# Shaping an antibody interface against a DUF1858 protein

The target was a DUF1858 domain-containing protein from Planctomycetia, and the binder was an antibody Fv made of heavy-chain and light-chain variable domains.

Target sequence, possibly one domain of a larger protein: MMCDLDTSIPDWIIEHPETTRVFVDLGLDVHCGGKSLEYVCQHQGLSPPAVLQQLWAAVNQAAAQRTEPGSDN

Starting antibody: VH: EVQLVQSGAEVKKPGESLKISCKGSGYDFTVRRIGWVRQMPGKGLEWMGYIMPYDSSTRYSEKFKVQVTISADKSISTAYLQWSSLKASDTAMYYCARMLSIHISPKSKVVWGQGTLVTVSS VL: DIVMTQTPLSLSVTPGQPASISCRSSQSVYDEDYGNILHWYLQKPGQSPQLLIYEASNRYSGVPDRFSGSGSGTDFTLKISRVEAEDVGVYYCMQTFDYPLTFGQGTKVEIK

The site centered on a target helix bearing Tyr39, His43 and Gln44, a loop from Gly45 to Ser47, and the following helix from Pro49 to Gln54. Target residues from Leu26 to Lys35 flanked it. Numbering is sequential along each chain and follows no antibody scheme.

All structures were computed, so every effect on binding is a prediction rather than a measurement. Each trial made one mutation in the working design, the best design up to that point.

## CDR-H1 and CDR-L1

In trial 1, the heavy-chain R32H variant was predicted to grip the target more tightly. Arginine had hydrogen-bonded to the backbone of target Leu26 and Gln44 while resting against Leu46. Histidine kept only the Leu46 contact. Since the design gained despite losing hydrogen bonds, a compact ring may have suited this spot better than a long, charged side chain. R32H entered the working design.

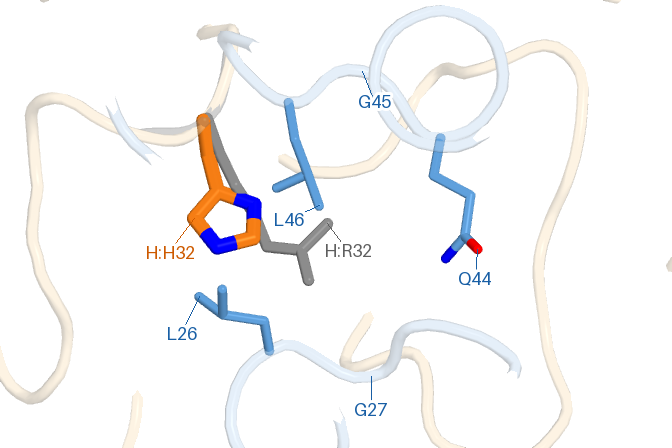
Heavy-chain R32H, with the old side chain in gray, the new one in orange, and target residues including Leu26, Gln44 and Leu46 in blue. Only one of the repeated predictions is pictured each time, with dashes for its possible hydrogen bonds; only those that persist from model to model count as bonds in the text.

Once light-chain Y34E was introduced in trial 2, the modeled interaction weakened sharply. Tyrosine had lain against target Tyr39 and His43. Glutamate could not be placed reliably, so its contacts were unknown, but a carboxylate was probably a poor substitute for a broad packing surface. Tyrosine stayed.

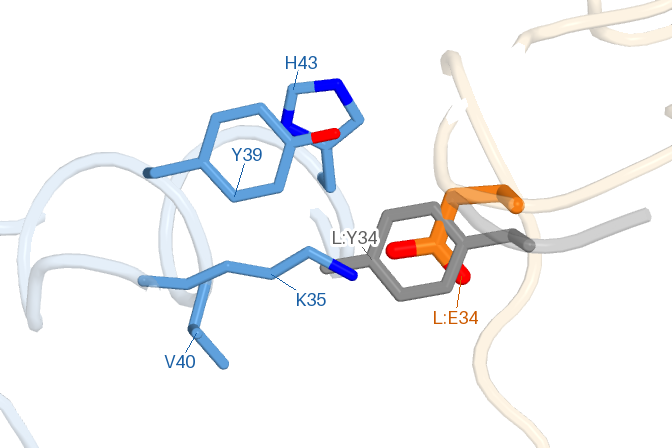
Light-chain Y34E with target Lys35, Tyr39 and His43.

Predicted binding worsened with heavy-chain V31L in trial 3. Both residues formed a backbone hydrogen bond with target Ser47 and touched Ala50, but leucine exchanged valine's contact with Leu46 for Val51 and Gln54. The shorter valine apparently fitted better beside the target loop, and it was retained.

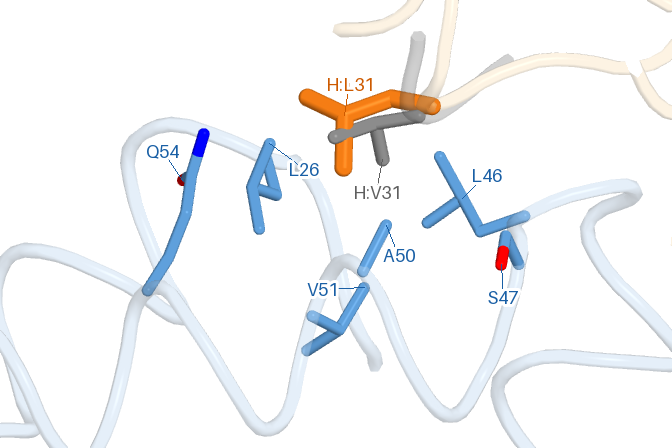
Heavy-chain V31L with target Leu46, Ser47, Ala50, Val51 and Gln54.

## CDR-H3 and CDR-L1 around target His43 and Gln44

In trial 4, the heavy-chain I102P variant was predicted to associate about as readily as the working design. Proline still leaned on target His43 but lost isoleucine's backbone hydrogen bond to it, consistent with proline having no amide hydrogen. Gains elsewhere may have compensated: heavy-chain Arg33 bonded to the backbone of target Gln42, and light-chain Asp33 settled against target Tyr39. The mutation was not kept.

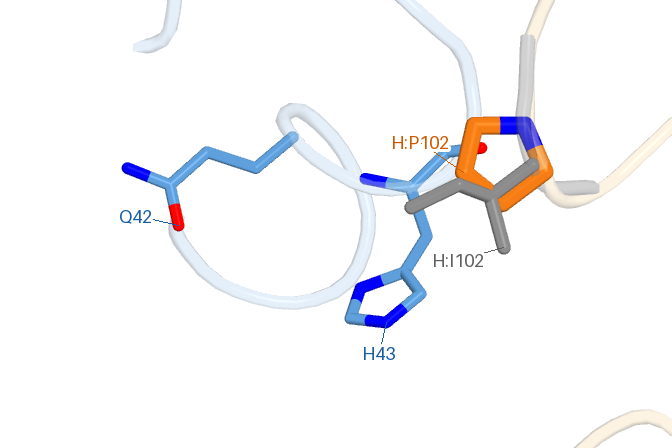
Heavy-chain I102P with target Gln42 and His43.

For heavy-chain S105R, in trial 5, the model indicated severely impaired binding. Serine had hydrogen-bonded to the backbone of target Gly27, whereas the arginine variant gave no dependable bound arrangement. A close approach to the target backbone may have left too little room for arginine. Serine remained.

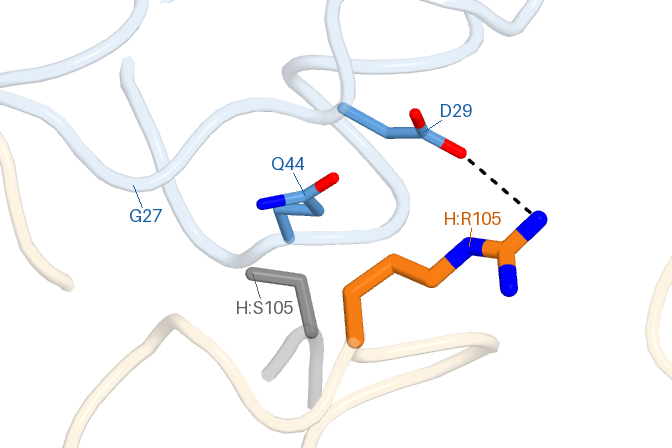
Heavy-chain S105R with target Gly27, Asp29 and Gln44.

When heavy-chain S101L was made in trial 6, computed affinity slipped. Serine had sat against target Gln44, and leucine reached Gly45 as well. The added contact brought no benefit, perhaps because a bulky nonpolar group fitted poorly against this polar helix end. Leucine was rejected.

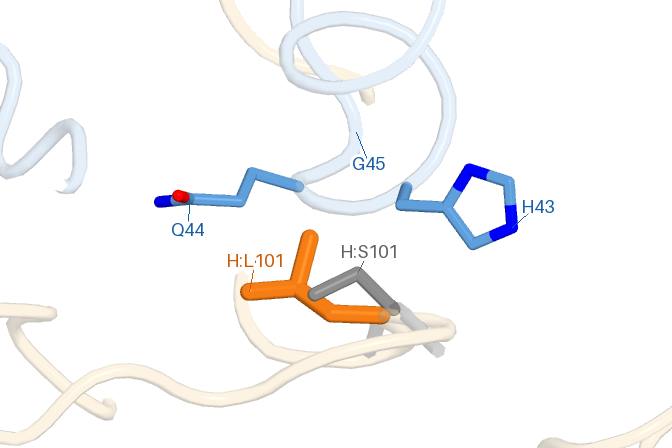
Heavy-chain S101L with target His43, Gln44 and Gly45.

In trial 7, the predicted grip of the heavy-chain H103N variant loosened greatly. Histidine had packed against target His43 and Gln44 and shared a backbone hydrogen bond with His43; asparagine merely grazed Gln44. The loss spread, as heavy-chain Ser101 left target Gln44 and heavy-chain Ile102 lost both its packing and its backbone bond with target His43. Histidine seemed to hold this stretch of CDR-H3 in place, and it stayed.

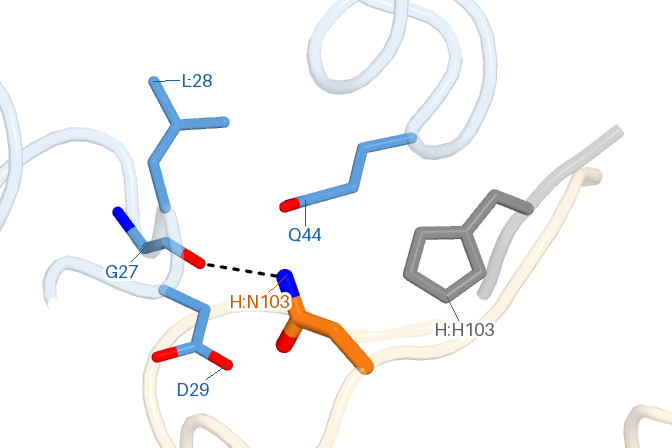
Heavy-chain H103N, with the old binder laid onto the new pose, near target Gly27, Asp29 and Gln44.

With light-chain Y34G in place for trial 8, the computed interaction became far weaker. Glycine removed the side chain that had met target Tyr39 and His43, and no trustworthy pose emerged. Because glycine adds no charge, the result suggested that lost packing mattered in itself, although extra loop flexibility could have contributed. The mutation was discarded.

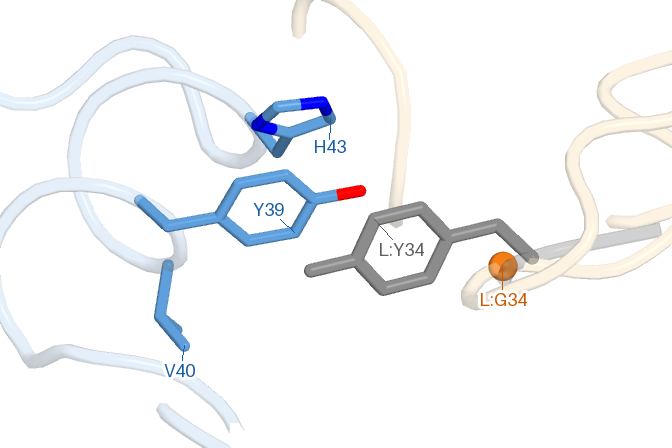
Light-chain Y34G with target Tyr39, Val40 and His43.

## The edges of the site

Modeled binding improved with heavy-chain K107G in trial 9. Lysine and glycine each only brushed target Gly27, but heavy-chain Ser105 gained a hydrogen bond to target Gln44. The benefit was therefore probably indirect, with glycine's backbone freedom or the removal of lysine letting the loop settle differently. K107G was carried forward.

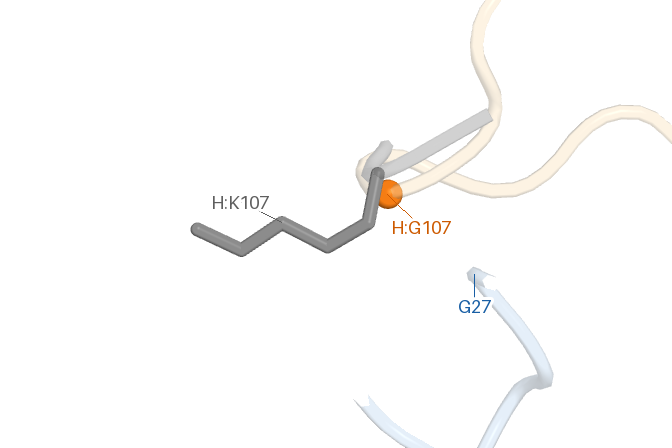
Heavy-chain K107G with target Gly27.

The heavy-chain D28L variant of trial 10 was expected to bind about as readily as the working design. Aspartate's hydrogen bond to target Gln54 gave way to leucine packing against the same residue, while heavy-chain Tyr54 lost its hydrogen bond to target Gln53. The new packing may have roughly offset the polar losses. Aspartate was retained.

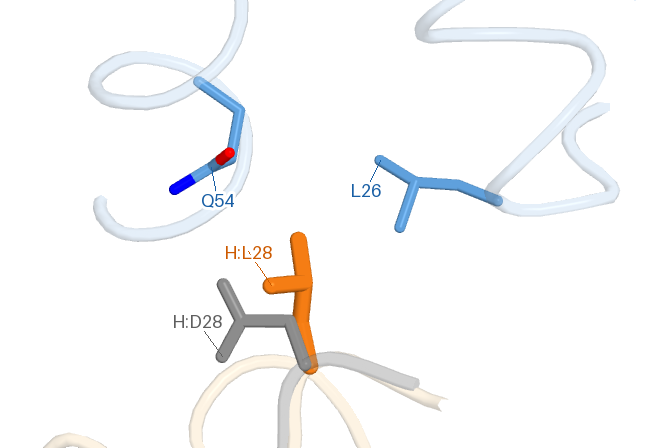
Heavy-chain D28L with target Leu26 and Gln54.

## Along the helix from target Tyr39 to Gln44

For light-chain Y34N, in trial 11, the calculation pointed to impaired binding. Asparagine only skimmed target Tyr39 and His43, against which tyrosine had packed. A short polar side chain seemed unable to fill that space, even without a charge, and the working design was unchanged.

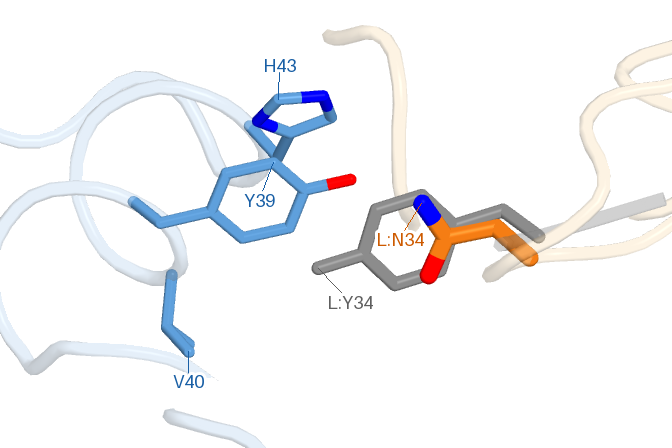
Light-chain Y34N with target Tyr39, Val40 and His43.

When heavy-chain I102F was made in trial 12, predicted affinity climbed. Phenylalanine, like isoleucine, lay against target His43 and formed a backbone hydrogen bond with it. The contacts were thus the same and did not explain the gain. I102F joined R32H and K107G in the working design.

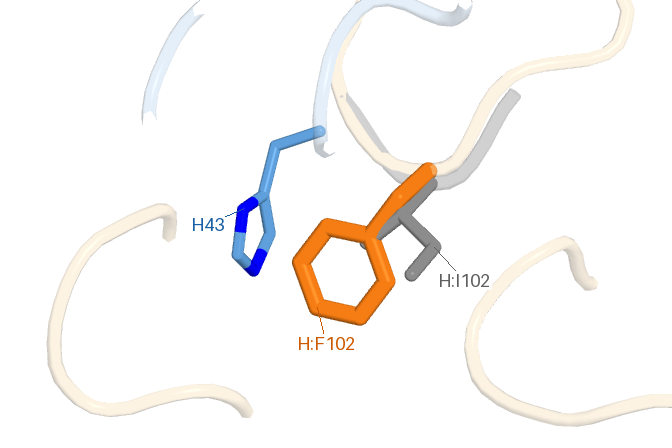
Heavy-chain I102F with target His43.

In trial 13, the modeled grip of the light-chain Y34K variant loosened. Lysine gave up the packing against target Tyr39 and His43 for a salt bridge with Asp29, and heavy-chain Arg33 gained a bond to the backbone of target Gln42. However, heavy-chain His103 lost its packing with target His43, heavy-chain Ser105 its bond to target Gln44, and light-chain Asp33 its packing with target Lys35. The new ion pair apparently could not repay these losses, and tyrosine stayed.

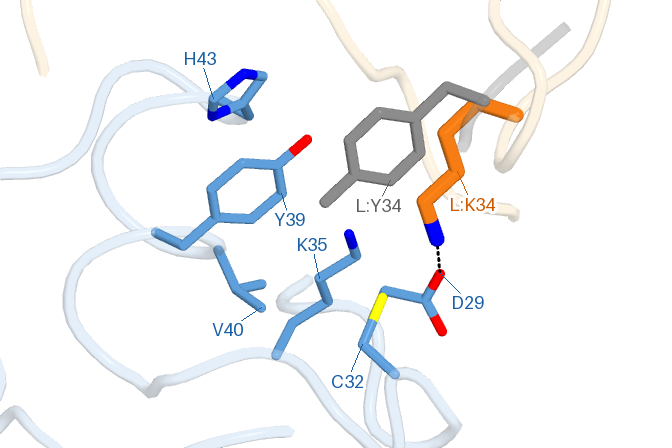
Light-chain Y34K with target Asp29, Lys35, Tyr39 and His43.

Once heavy-chain S101R was introduced in trial 14, the predicted interaction weakened drastically. Like leucine earlier, arginine extended serine's contact with target Gln44 to include Gly45. This time heavy-chain Phe102 also lost its backbone hydrogen bond with target His43. Two large residues of very different chemistry had now fared poorly, which suggested a limit on size. Serine was kept.

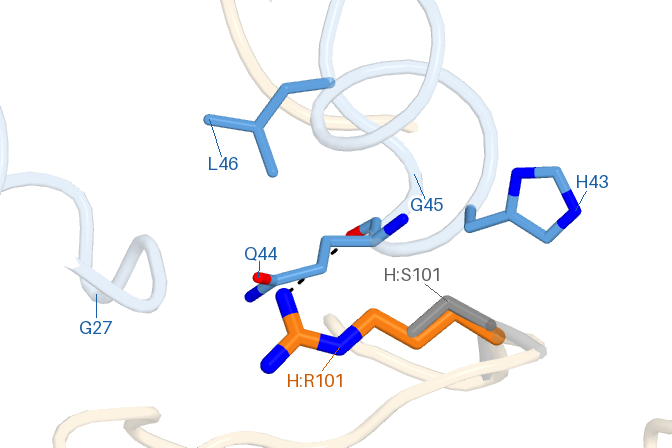
Heavy-chain S101R with target His43, Gln44 and Gly45.

## Target Leu46 and the neighboring helices

Computed binding improved with heavy-chain H32F in trial 15. Histidine had touched only target Leu46, whereas phenylalanine spanned Leu26 and Leu46. Heavy-chain Ser101 also gained a hydrogen bond to the backbone of target Gln44. The progression from arginine through histidine to phenylalanine suggested that the two leucines formed a hydrophobic patch best covered by a nonpolar ring. H32F was adopted.

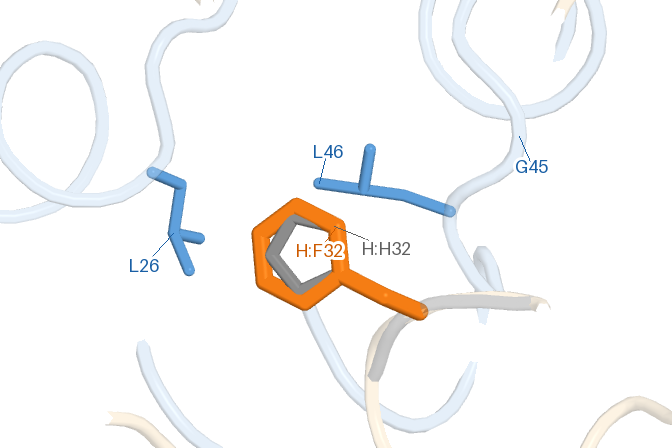
Heavy-chain H32F with target Leu26, Gly45 and Leu46.

In trial 16, the heavy-chain F102Q variant was predicted to associate about as well as the working design. Glutamine preserved both the packing and the backbone hydrogen bond with target His43, and heavy-chain Arg33 picked up a bond to the backbone of target Gln42. An aromatic ring thus appeared unnecessary here, a caution against attributing the I102F gain to ring stacking alone. Phenylalanine remained.

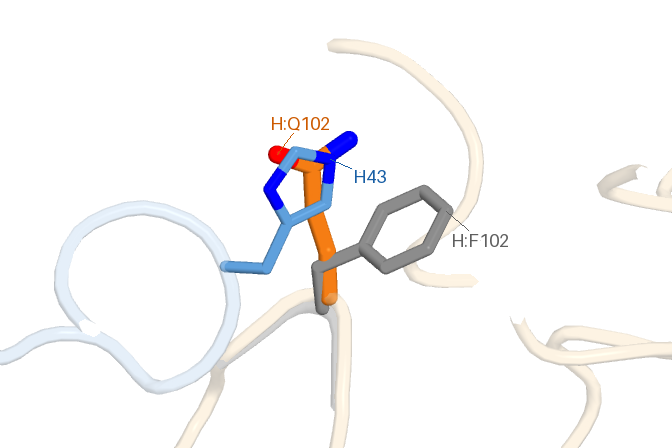
Heavy-chain F102Q with target His43.

For heavy-chain M52Y, in trial 17, the model showed essentially unaltered binding. Tyrosine kept methionine's contacts with target Leu46 and Ser47 and added Gly45, while heavy-chain Val31 reached target Leu26. In exchange, heavy-chain Tyr54 lost contact with target Ser47, and heavy-chain Ser101 lost its bond to the backbone of target Gln44. Gains and losses seemed to cancel, and methionine stayed.

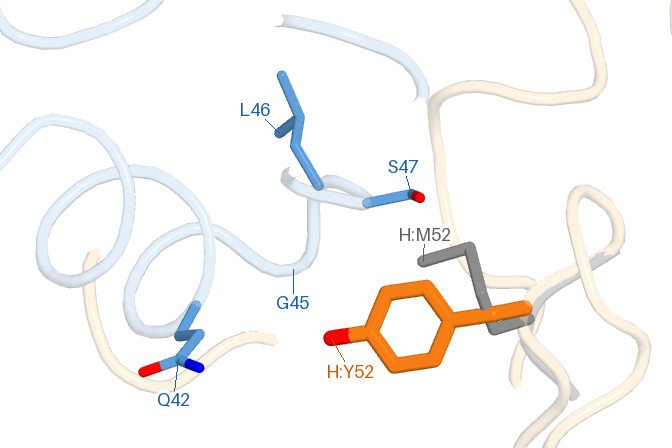
Heavy-chain M52Y with target Gly45, Leu46 and Ser47.

When light-chain Y34M was made in trial 18, expected affinity was roughly preserved. Methionine maintained the packing against target Tyr39 and traded His43 for Cys32. Heavy-chain Ser108 gained a hydrogen bond to target Gln44, while light-chain Asp33 lost one to target Tyr39. Methionine was the only tolerated replacement at this position, suggesting that nonpolar bulk mattered more than aromaticity. It offered no clear advantage and was not adopted.

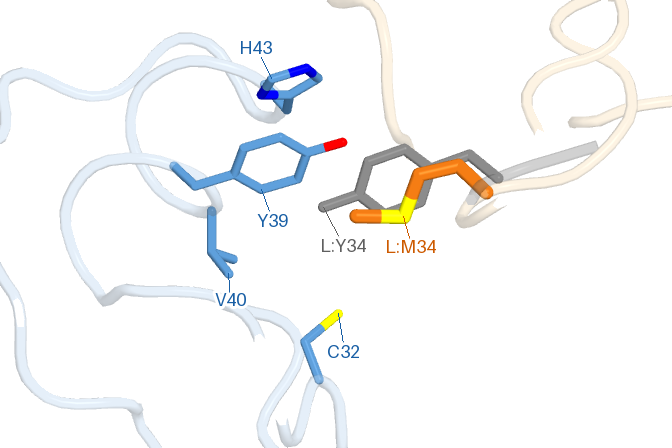
Light-chain Y34M with target Cys32, Tyr39 and His43.

## The whole interface

The best design carried heavy-chain R32F+I102F+K107G and an unchanged light chain. It was predicted to bind far better than the starting antibody, and its interface was modeled with confidence.

Final antibody: VH: EVQLVQSGAEVKKPGESLKISCKGSGYDFTVFRIGWVRQMPGKGLEWMGYIMPYDSSTRYSEKFKVQVTISADKSISTAYLQWSSLKASDTAMYYCARMLSFHISPGSKVVWGQGTLVTVSS VL: DIVMTQTPLSLSVTPGQPASISCRSSQSVYDEDYGNILHWYLQKPGQSPQLLIYEASNRYSGVPDRFSGSGSGTDFTLKISRVEAEDVGVYYCMQTFDYPLTFGQGTKVEIK

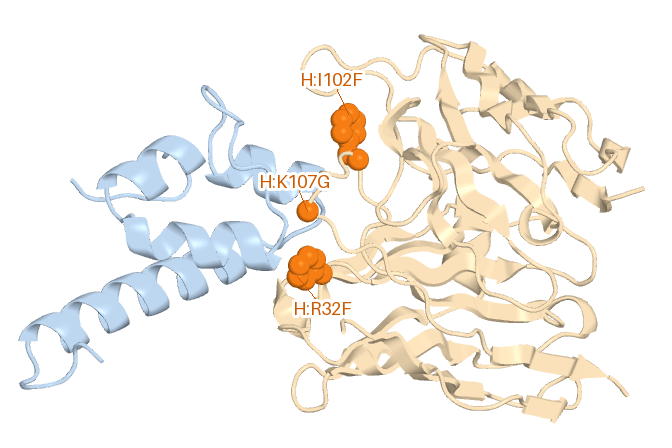
The final complex, with the target in pale blue, the antibody in pale orange, and side chains that differ from the start as orange spheres.

Around target Leu26 and Leu46, the predictions favored well-fitted hydrophobic residues: phenylalanine at heavy-chain 32 and valine rather than leucine at 31. Backbone hydrogen bonds from heavy-chain Val31 and Arg33 to target Ser47 and Gly45 framed this patch. Heavy-chain 52 accepted methionine or tyrosine, and 28 accepted aspartate or leucine. Heavy-chain Tyr54 covered target Pro49 and Ala50, and light-chain Asp33 paired with target Lys35, but neither was mutated, so their importance went untested.

Around target His43 and Gln44, the predictions favored histidine at heavy-chain 103, small hydrogen-bonding serines at 101 and 105, and glycine over lysine at 107. Phenylalanine and glutamine served comparably at heavy-chain 102. Light-chain 34 did best with a large, uncharged side chain, tyrosine or methionine, against target Tyr39.

The predictions argued against bulk at heavy-chain 101, arginine at 105, asparagine at 103, and small or charged residues at light-chain 34. Across the site, they tended to favor side chains that fitted the available space and preserved their neighbors' contacts over those that simply added a contact of their own.